Engineer: The target is a tetratricopeptide repeat protein from an unclassified Pseudoalteromonas.

Target sequence: MSQAQSADDTLLSAKLHNLLGRANKKNNNINESLEHFLQSSVYYSKLNDSRNQIKASINYINILLEEKRYDELTTRIETLLPTTLVYGDDFFIAQVLLTKGDSFYEQKKYNNANAQYTSALKYLVDEDELIQRQLDETYKKLAQSYKRLKNREQTAHFYTKALEVYSNLGDLKLMARTLNTLAEAHRYLDNLVLALTPLAH

Starting minibinder: LKEIKEKVEEFGETSEETKRVFNMIVETQERIEESGDGEEIKELEKEKRRLIKEFKRLWKKAIRIFEEIIKMVMEFEEEAKQ

Folding the sequences together gives this model.
């Protein structure tokens, strides 16, 4: 088999497994989805396609997080994070760190979660729309995590940062995201009023 | 605390007005996409720009109110510690 023909077969296999990974996730066939994303990542690795290898691996760890398989997620990130750092895509680096932070958050390890979310912020400085959406998401995760720690100052700080993320609101999708952040901030304020009521006397 | 509750209500009202303006922007955009009349499109784009400016004004106002409330809460908590 020629190298060009073998590469075409490998690419078709990578794409097919990626598609099957997504389809099985949508149908709640979790173990099948994980296997397909793993195989997709392996085939993209054979092609030296780091971008798609990392994308398949990110889908894989997101499923592990959703299924609360934290030990497996930790093991996988030990390899994925260095690989992603070498590739050097700020969006993917932040995504891996956010997923690691979410694992800590779900385990109620809020200070560890905050360390991961804060590390992600270092990569979220571009004005690109995808980066700004991650920045908004990261600020909200920090706010929620500090809320769990009952740190009102940091909670308020990060909600304010989240509300300020979108400096150019000409896009309907960005406007809708801002409305969602306003609603979240409003719920936080309502909860603050309830918490303050015993102190009023 | 009564002052804080009133400010939280003002934040909620500002947020609801921001949402109403957003809905008007969406409706205006839909009319632009459905129109085949260049003069109508021109007028609708003008209205859309006006509404976007109003959205930004209300959004910045909401941020100012939020920051004000947080300052009031922190002062209230500090007084309660004494």
């Amino acid at each position: 088999m020629s190298q060009a023909q073998s590469a075409d077969d490998t690419l078709l296999s990578a794409k097919l497994h990626n598609l099957l990974g997504r389809a099985n996730k949508k149908n709640n066939n979790i173990n099948e989805s994980l296997e397909h994303f793993l195989q997709s990542s392996v085939y993209y690795s054979k092609l030296n396609d780091s971008r798609n290898q990392i994308k398949a691996s990110i889908n894989y760890i997101n499923i592990l997080l959703e299924e609360k398989r934290y030990d497996e997620l930790t093991t996988r990130i030990e390899t994925l994070l260095p690989t992603t750092l070498v590739y050097g895509d700020d969006f993917f680096i932040a995504q891996v760190l956010l997923t690691k932070g979410d694992s800590f958050y779900e385990q109620k390890k809020y200070n560890n979660a905050n360390a991961q979310y804060t590390s992600a912020l270092k990569y979220l400085v571009d004005e690109d729309e995808l980066i700004q959406r991650q920045l908004d998401e990261t600020y909200k995760k920090l706010a929620q995590s500090y809320k769990r720690l009952k740190n009102r100052e940091q909670t308020a700080h990060f909600y304010t940062k989240a509300l300020e993320v979108y400096s150019n609101l000409g896009d309907l999708k960005l406007m809708a995201r801002t409305l969602n952040t306003l609603a979240e901030a409003h719920r936080y304020l309502d909860n603050l009023v309830l918490a303050l009521t015993p102190l009023a006397h | 605390l009564k002052e804080i509750k009133e400010k939280v209500e003002e934040f909620g009202e500002t947020s609801e007005e921001t949402k109403r303006v957003f809905n008007m922007i969406v409706e205006t955009q839909e009319r632009i996409e459905e129109s085949g009349d260049g003069e109508e499109i021109k007028e609708l784009e003008k209205e859309k720009r006006r509404l976007i400016k109003e959205f930004k004004r209300l959004w910045k106002k909401a941020i100012r109110i939020f920051e004000e409330i947080i300052k009031m809460v922190m002062e209230f908590e500090e007084e309660a510690k004494q």

Analyst: All structures and outcomes here come from computational prediction and have not been tested experimentally.

Engineer: The first trial changes the binder's second helix: valine 73 to isoleucine, phenylalanine 76 to tryptophan and glutamate 77 to aspartate. What happens?

Analyst: Predicted affinity is essentially unchanged. Ile73 still sits against target Leu192 and Leu196, and the shorter Asp77 keeps the salt bridge to target Arg152. Trp76 holds target Leu196 but loses Leu199 and Ala200, apparently at little cost. The starting design remains the parent.

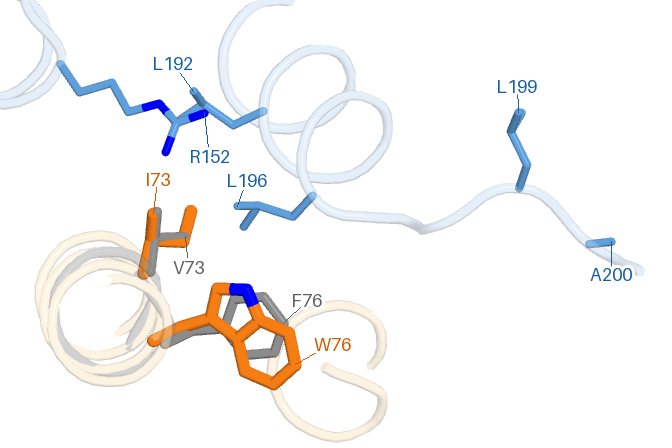
Valine 73 to isoleucine and phenylalanine 76 to tryptophan near target Leu192, Leu196 and Leu199, with old side chains gray, new ones orange and target residues blue. Throughout, dashed lines are the polar contacts of just the one model drawn; a bond that most other predictions lack is treated as absent in the text.

Engineer: What about leucine 1 to isoleucine, lysine 5 to asparagine and phenylalanine 76 to tyrosine?

Analyst: The set is predicted to be neutral. At the binder's N-terminus, Ile1 retains only target Leu196, and Asn5 just grazes target Val193. Tyr76 adds a hydrogen bond to the backbone of target Ala200, without a net gain.

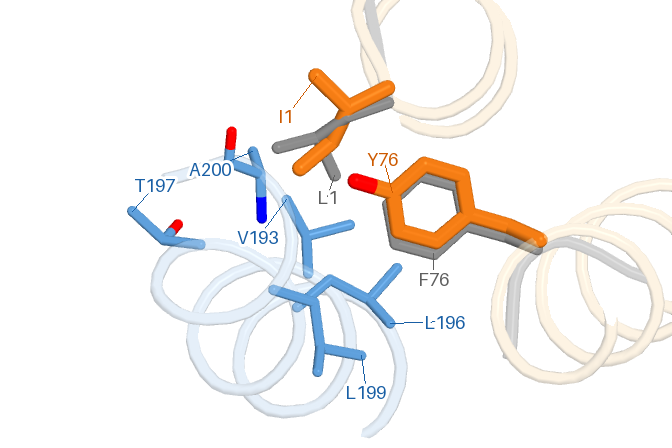
Phenylalanine 76 to tyrosine and leucine 1 to isoleucine, with target Leu196, Thr197, Leu199 and Ala200.

Engineer: And in the first helix, threonine 18 to methionine, lysine 19 to leucine and glutamine 29 to valine?

Analyst: Predicted binding stays about level. Met18 covers target Leu179 and Leu182, as threonine does. Leu19 and Val29 hardly reach their respective target partners, Leu179 and Leu172, though binder Val26 now meets Leu172. A more hydrophobic side chain does not necessarily pack more closely.

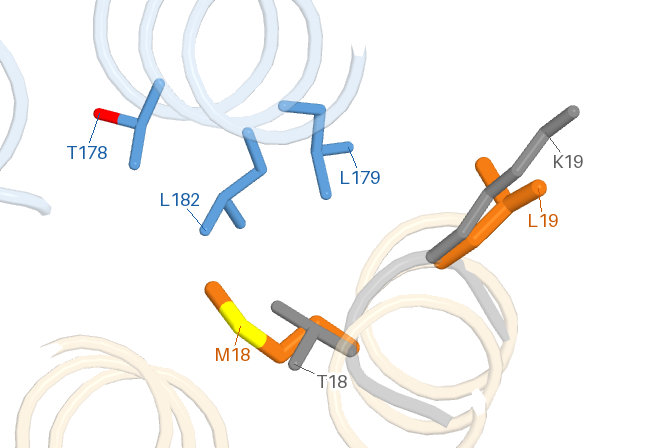
Threonine 18 to methionine and lysine 19 to leucine beside target Leu179 and Leu182.

Engineer: How do phenylalanine 11 to tyrosine, phenylalanine 66 to arginine and isoleucine 70 to tyrosine fare?

Analyst: Predicted affinity decreases sharply. The parent's Phe66, in the second helix, lies among target Tyr159, Leu163, Ala185, Tyr188 and Leu189, whereas Arg66 keeps only Ala185. Tyr11 preserves its packing and adds a hydrogen bond, while Tyr70 trades target Ala156 for Tyr188 and Leu189. A charge replacing a ring in this hydrophobic patch is the likeliest cause, though it isn't isolated.

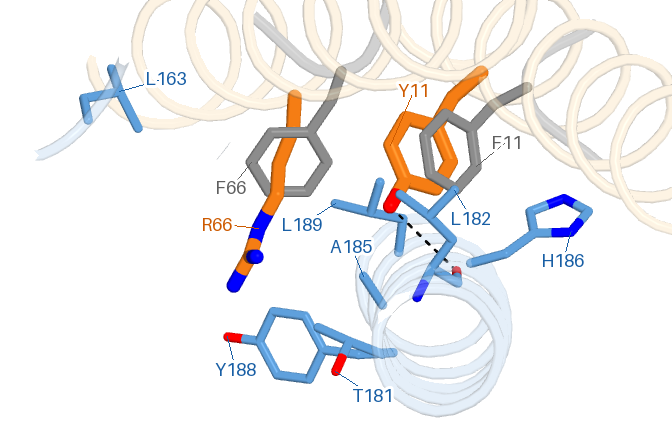
Phenylalanine 66 to arginine and phenylalanine 11 to tyrosine among target Leu163, Leu182, Ala185, Tyr188 and Leu189.

Engineer: Suppose we change phenylalanine 11 to valine, phenylalanine 22 to valine and isoleucine 63 to histidine.

Analyst: That is predicted to weaken binding greatly. The model cannot place the binder reliably, so the new contacts are unknown. In the parent, Phe11 covers target Leu182, Ala185, His186 and Leu189, Phe22 covers target Leu172, Met175, Ala176 and Leu179, and Ile63 touches target Leu163. The small valines probably leave too much of that surface unfilled.

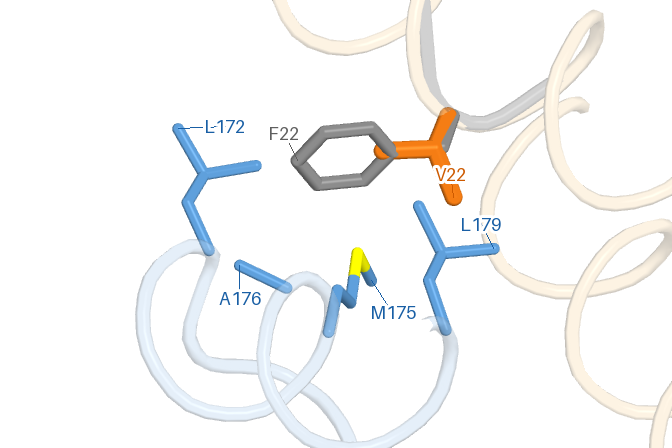
Phenylalanine 22 to valine, with target Leu172, Met175, Ala176 and Leu179.

Engineer: What comes of phenylalanine 11 to tryptophan, glutamate 67 to aspartate and alanine 80 to glycine?

Analyst: The combination is predicted to be deleterious. Trp11 keeps the same target partners, but Asp67 nearly loses target Thr160, and Gly80 lets go of target Leu199. The lost packing, glycine's poor helix propensity or tryptophan's bulk could each contribute.

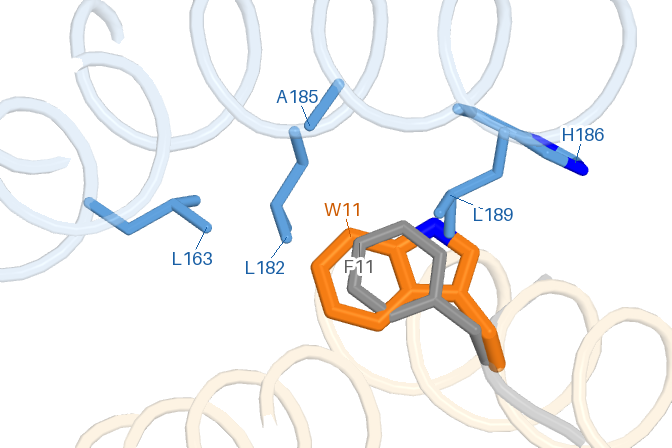
Phenylalanine 11 to tryptophan beside target Leu182, Ala185, His186 and Leu189.

Engineer: And leucine 1 to phenylalanine, phenylalanine 11 to histidine and alanine 62 to valine?

Analyst: There is little change in predicted affinity. His11 gives up target Leu182 and Ala185 but keeps Leu189 and hydrogen-bonds to His186. Val62, on the second helix, now presses on target Leu182, and Phe1 adds target Val193. These gains may compensate for the smaller ring.

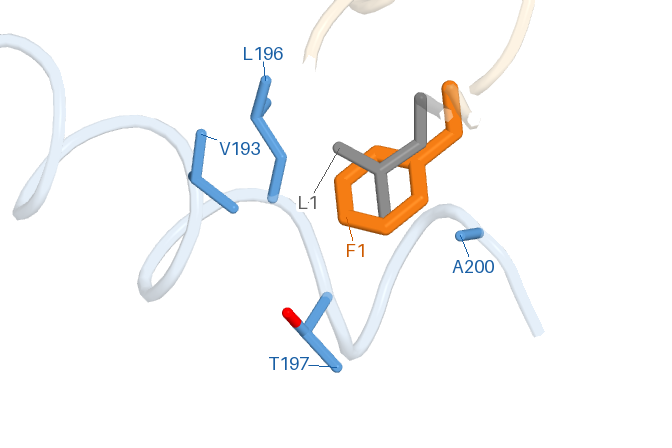
Leucine 1 to phenylalanine beside target Val193, Leu196, Thr197 and Ala200.

Engineer: What about lysine 56 to histidine, phenylalanine 66 to valine and glutamate 67 to methionine?

Analyst: Predicted affinity decreases. Val66 only skims the patch that phenylalanine fills, and His56 has little hold on target Leu169. Met67 stays on target Thr160 and removes a negative charge near target Glu164, but any benefit is outweighed. With the arginine trial, this suggests position 66 needs hydrophobic bulk.

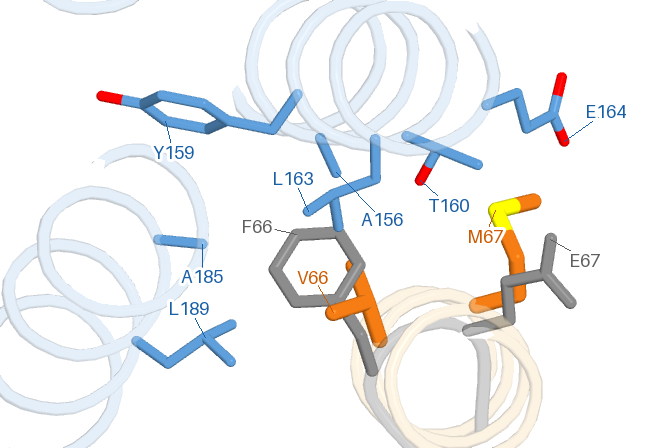
Phenylalanine 66 to valine and glutamate 67 to methionine, with target Tyr159, Thr160, Leu163, Glu164 and Leu189.

Engineer: How about leucine 1 to tyrosine, phenylalanine 11 to arginine and glutamate 77 to proline?

Analyst: These are predicted to be strongly deleterious. Tyr1 gains a hydrogen bond to target Thr197, and Arg11 a salt bridge to target Asp190, but Arg11 abandons target Leu182, Ala185 and Leu189. Pro77 loses target Arg152 and Leu196 and may distort the helix. The new polar contacts seem unable to repay those losses.

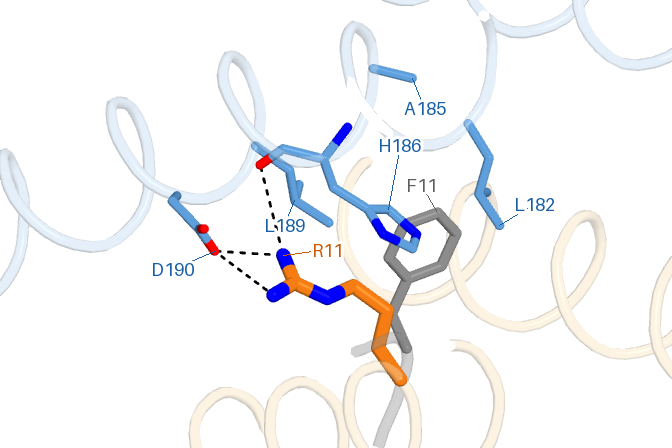
Phenylalanine 11 to arginine, with target Leu182, His186, Leu189 and Asp190.

Engineer: What happens with lysine 5 to glutamate, isoleucine 52 to arginine and tryptophan 59 to glycine?

Analyst: The predicted effect is neutral. Glu5 still touches target Val193, and Arg52 keeps target Met175 while hydrogen-bonding to the backbone of target Gly170. Gly59 loses tryptophan's packing against target Leu163, Leu169 and Thr178, along with its hydrogen bond. Either that large ring contributes little or Arg52 compensates.

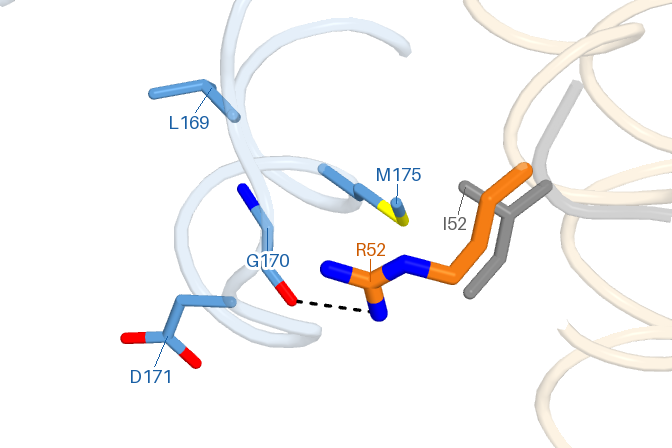
Isoleucine 52 to arginine beside target Leu169, Gly170 and Met175.

Engineer: And threonine 18 to isoleucine, lysine 48 to glutamate and tryptophan 59 to lysine?

Analyst: This trial is predicted to strengthen binding, and it becomes the parent. Lys59 rests against target Leu163 and Thr178, and hydrogen-bonds to the backbone of Val165 as well as Leu163. Its flexible chain and terminal amine plausibly suit this junction of helix and loop. Ile18 offers target Leu179 and Leu182 a fully nonpolar side chain, while position 48 stays off the interface. No single mutation can take the credit.

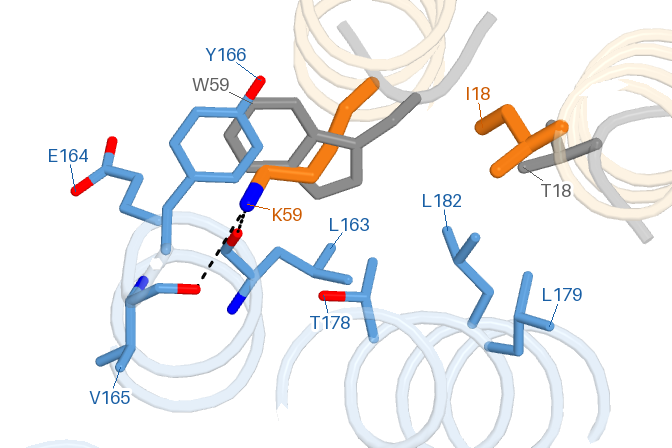
Tryptophan 59 to lysine and threonine 18 to isoleucine, with target Leu163, Val165, Thr178, Leu179 and Leu182.

Engineer: On that parent, what do methionine 24 to arginine, isoleucine 69 to threonine and methionine 74 to aspartate do?

Analyst: Predicted affinity increases, and all three carry forward into the new parent. Met74 has no lasting target contact, but Asp74 forms a salt bridge with target Arg152, which also pairs with binder Glu77. Thr69 still touches target Leu189, and position 24 remains off the interface. The added charge pair is the most plausible explanation, though it isn't tested alone.

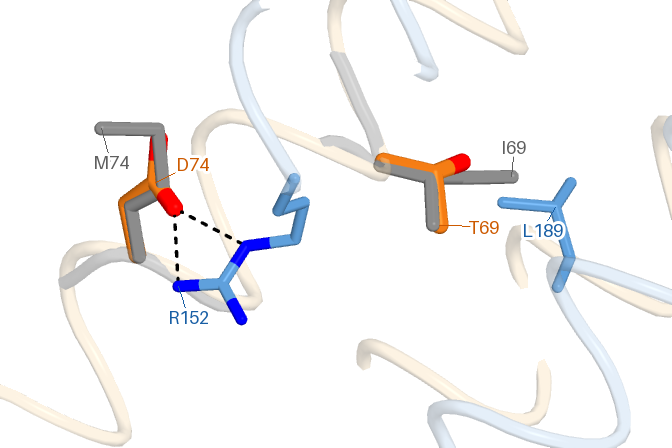
Isoleucine 69 to threonine and methionine 74 to aspartate, with target Arg152 and Leu189.

Engineer: What about lysine 19 to tyrosine, phenylalanine 22 to isoleucine and isoleucine 70 to glycine?

Analyst: They are predicted to weaken binding. Tyr19 stays on target Leu179, but Ile22 reaches only that leucine, losing Leu172, Met175 and Ala176. Gly70 gives up the parent's packing against target Arg152, Ala156 and Leu189. Both smaller residues probably leave gaps.

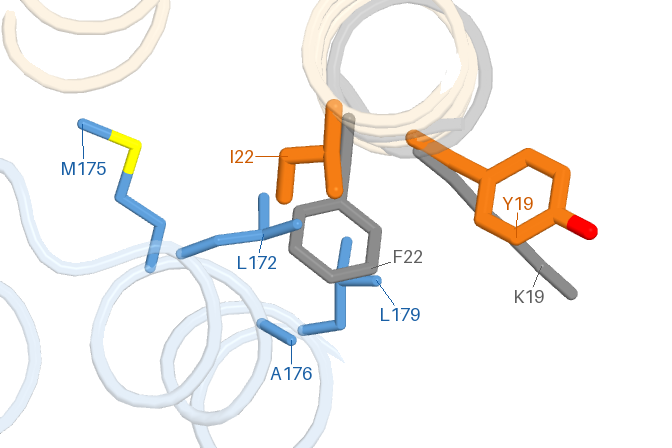
Phenylalanine 22 to isoleucine and lysine 19 to tyrosine near target Leu172, Met175, Ala176 and Leu179.

Engineer: And glutamate 9 to arginine, glutamate 43 to arginine and lysine 56 to arginine?

Analyst: Predicted affinity holds steady. Positions 9 and 43 don't engage the target with either charge. Arg56 exchanges a glancing contact with target Ser167 for packing against neighboring Asn168, with no evident advantage.

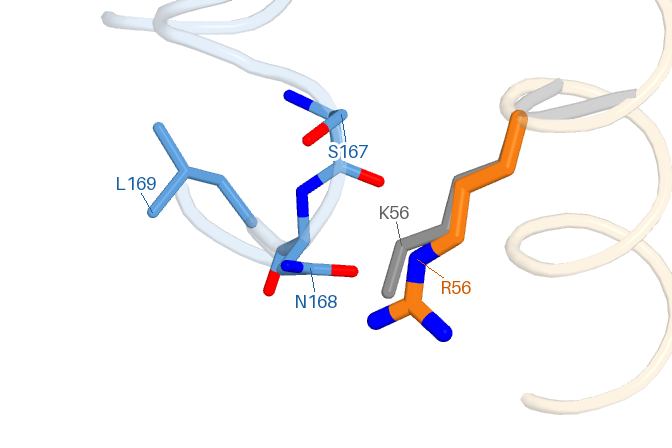
Lysine 56 to arginine beside target Ser167, Asn168 and Leu169.

Engineer: How do leucine 1 to methionine, valine 8 to isoleucine and glutamate 77 to methionine compare?

Analyst: Together they are predicted to be neutral. Met1 adds target Thr197, and Ile8 extends from target Leu189 to Val193. Met77 loses the salt bridge but picks up target Leu199. The extra packing may offset that loss, or binder Asp74 may suffice as a partner for target Arg152.

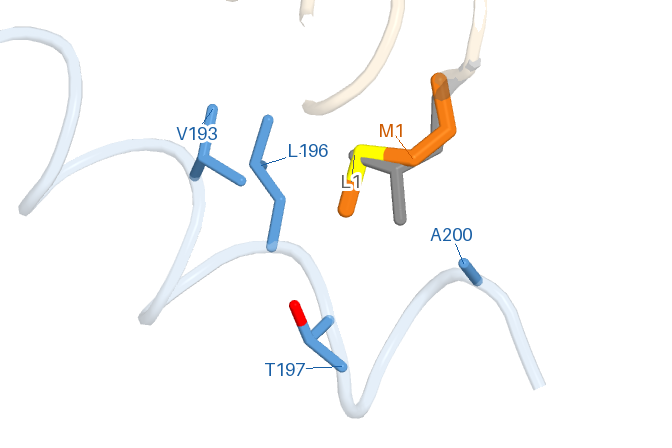
Leucine 1 to methionine near target Leu196 and Thr197.

Engineer: What about isoleucine 25 to valine, isoleucine 70 to threonine and valine 73 to phenylalanine?

Analyst: Predicted affinity decreases steeply, and the binder shifts position. None of the new residues keeps a stable target contact. The parent's Ile25 is only marginally involved, but Ile70 rests on target Arg152, Ala156 and Leu189, and Val73 on target Arg152 and Leu196. Phenylalanine may be too bulky at 73, where isoleucine is tolerated, and threonine too small and polar at 70.

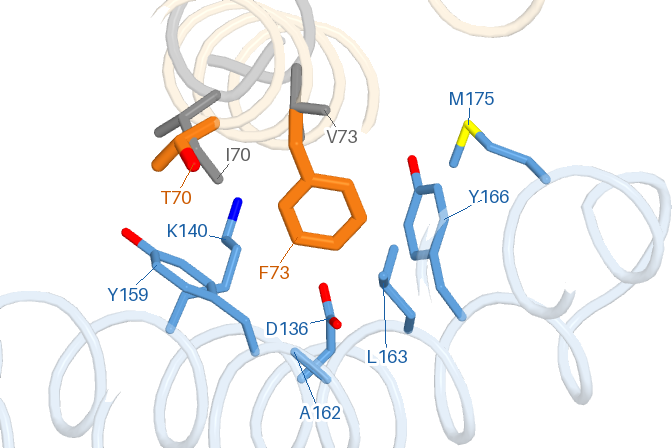
Valine 73 to phenylalanine and isoleucine 70 to threonine, with the old binder overlaid on the new pose and target residues including Tyr159, Leu163, Tyr166 and Met175.

Engineer: Which design comes out best overall?

Analyst: The parent carrying threonine 18 to isoleucine, methionine 24 to arginine, lysine 48 to glutamate, tryptophan 59 to lysine, isoleucine 69 to threonine and methionine 74 to aspartate. Its predicted affinity is far above the starting design's, and its interface is modelled with confidence.

Final sequence: LKEIKEKVEEFGETSEEIKRVFNRIVETQERIEESGDGEEIKELEKEERRLIKEFKRLKKKAIRIFEETIKMVDEFEEEAKQ

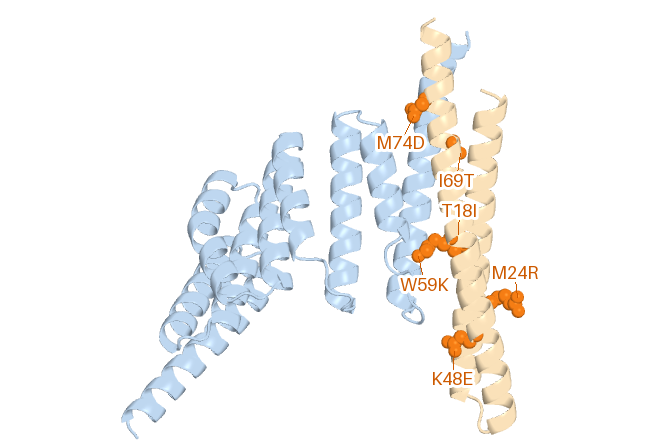
The whole final complex, with the target pale blue, the binder pale orange and side chains that differ from the start as orange spheres.

Engineer: So what does this target want from a binder?

Analyst: The predictions favor two helices covering its leucine-rich face, though grouped mutations make each position's role an inference. Phenylalanines at binder positions 11, 22 and 66 appear to carry the interface, over target Leu182 to Leu189, Leu172 to Leu179, and the patch around Tyr159, respectively. Histidine is tolerated at 11 alongside added packing. Around these rings, the favored residues are isoleucine at 18 and 70 and a modest aliphatic side chain at 73.

At the edges, the predictions favor lysine at binder position 59, reaching the target backbone at Leu163 and Val165, and aspartate at 74, facing target Arg152. Binder positions 1, 5 and 76 are more forgiving. The predictions argue against replacing the central rings with aliphatic or charged residues, shrinking 70, putting a ring at 73 or placing proline at 77.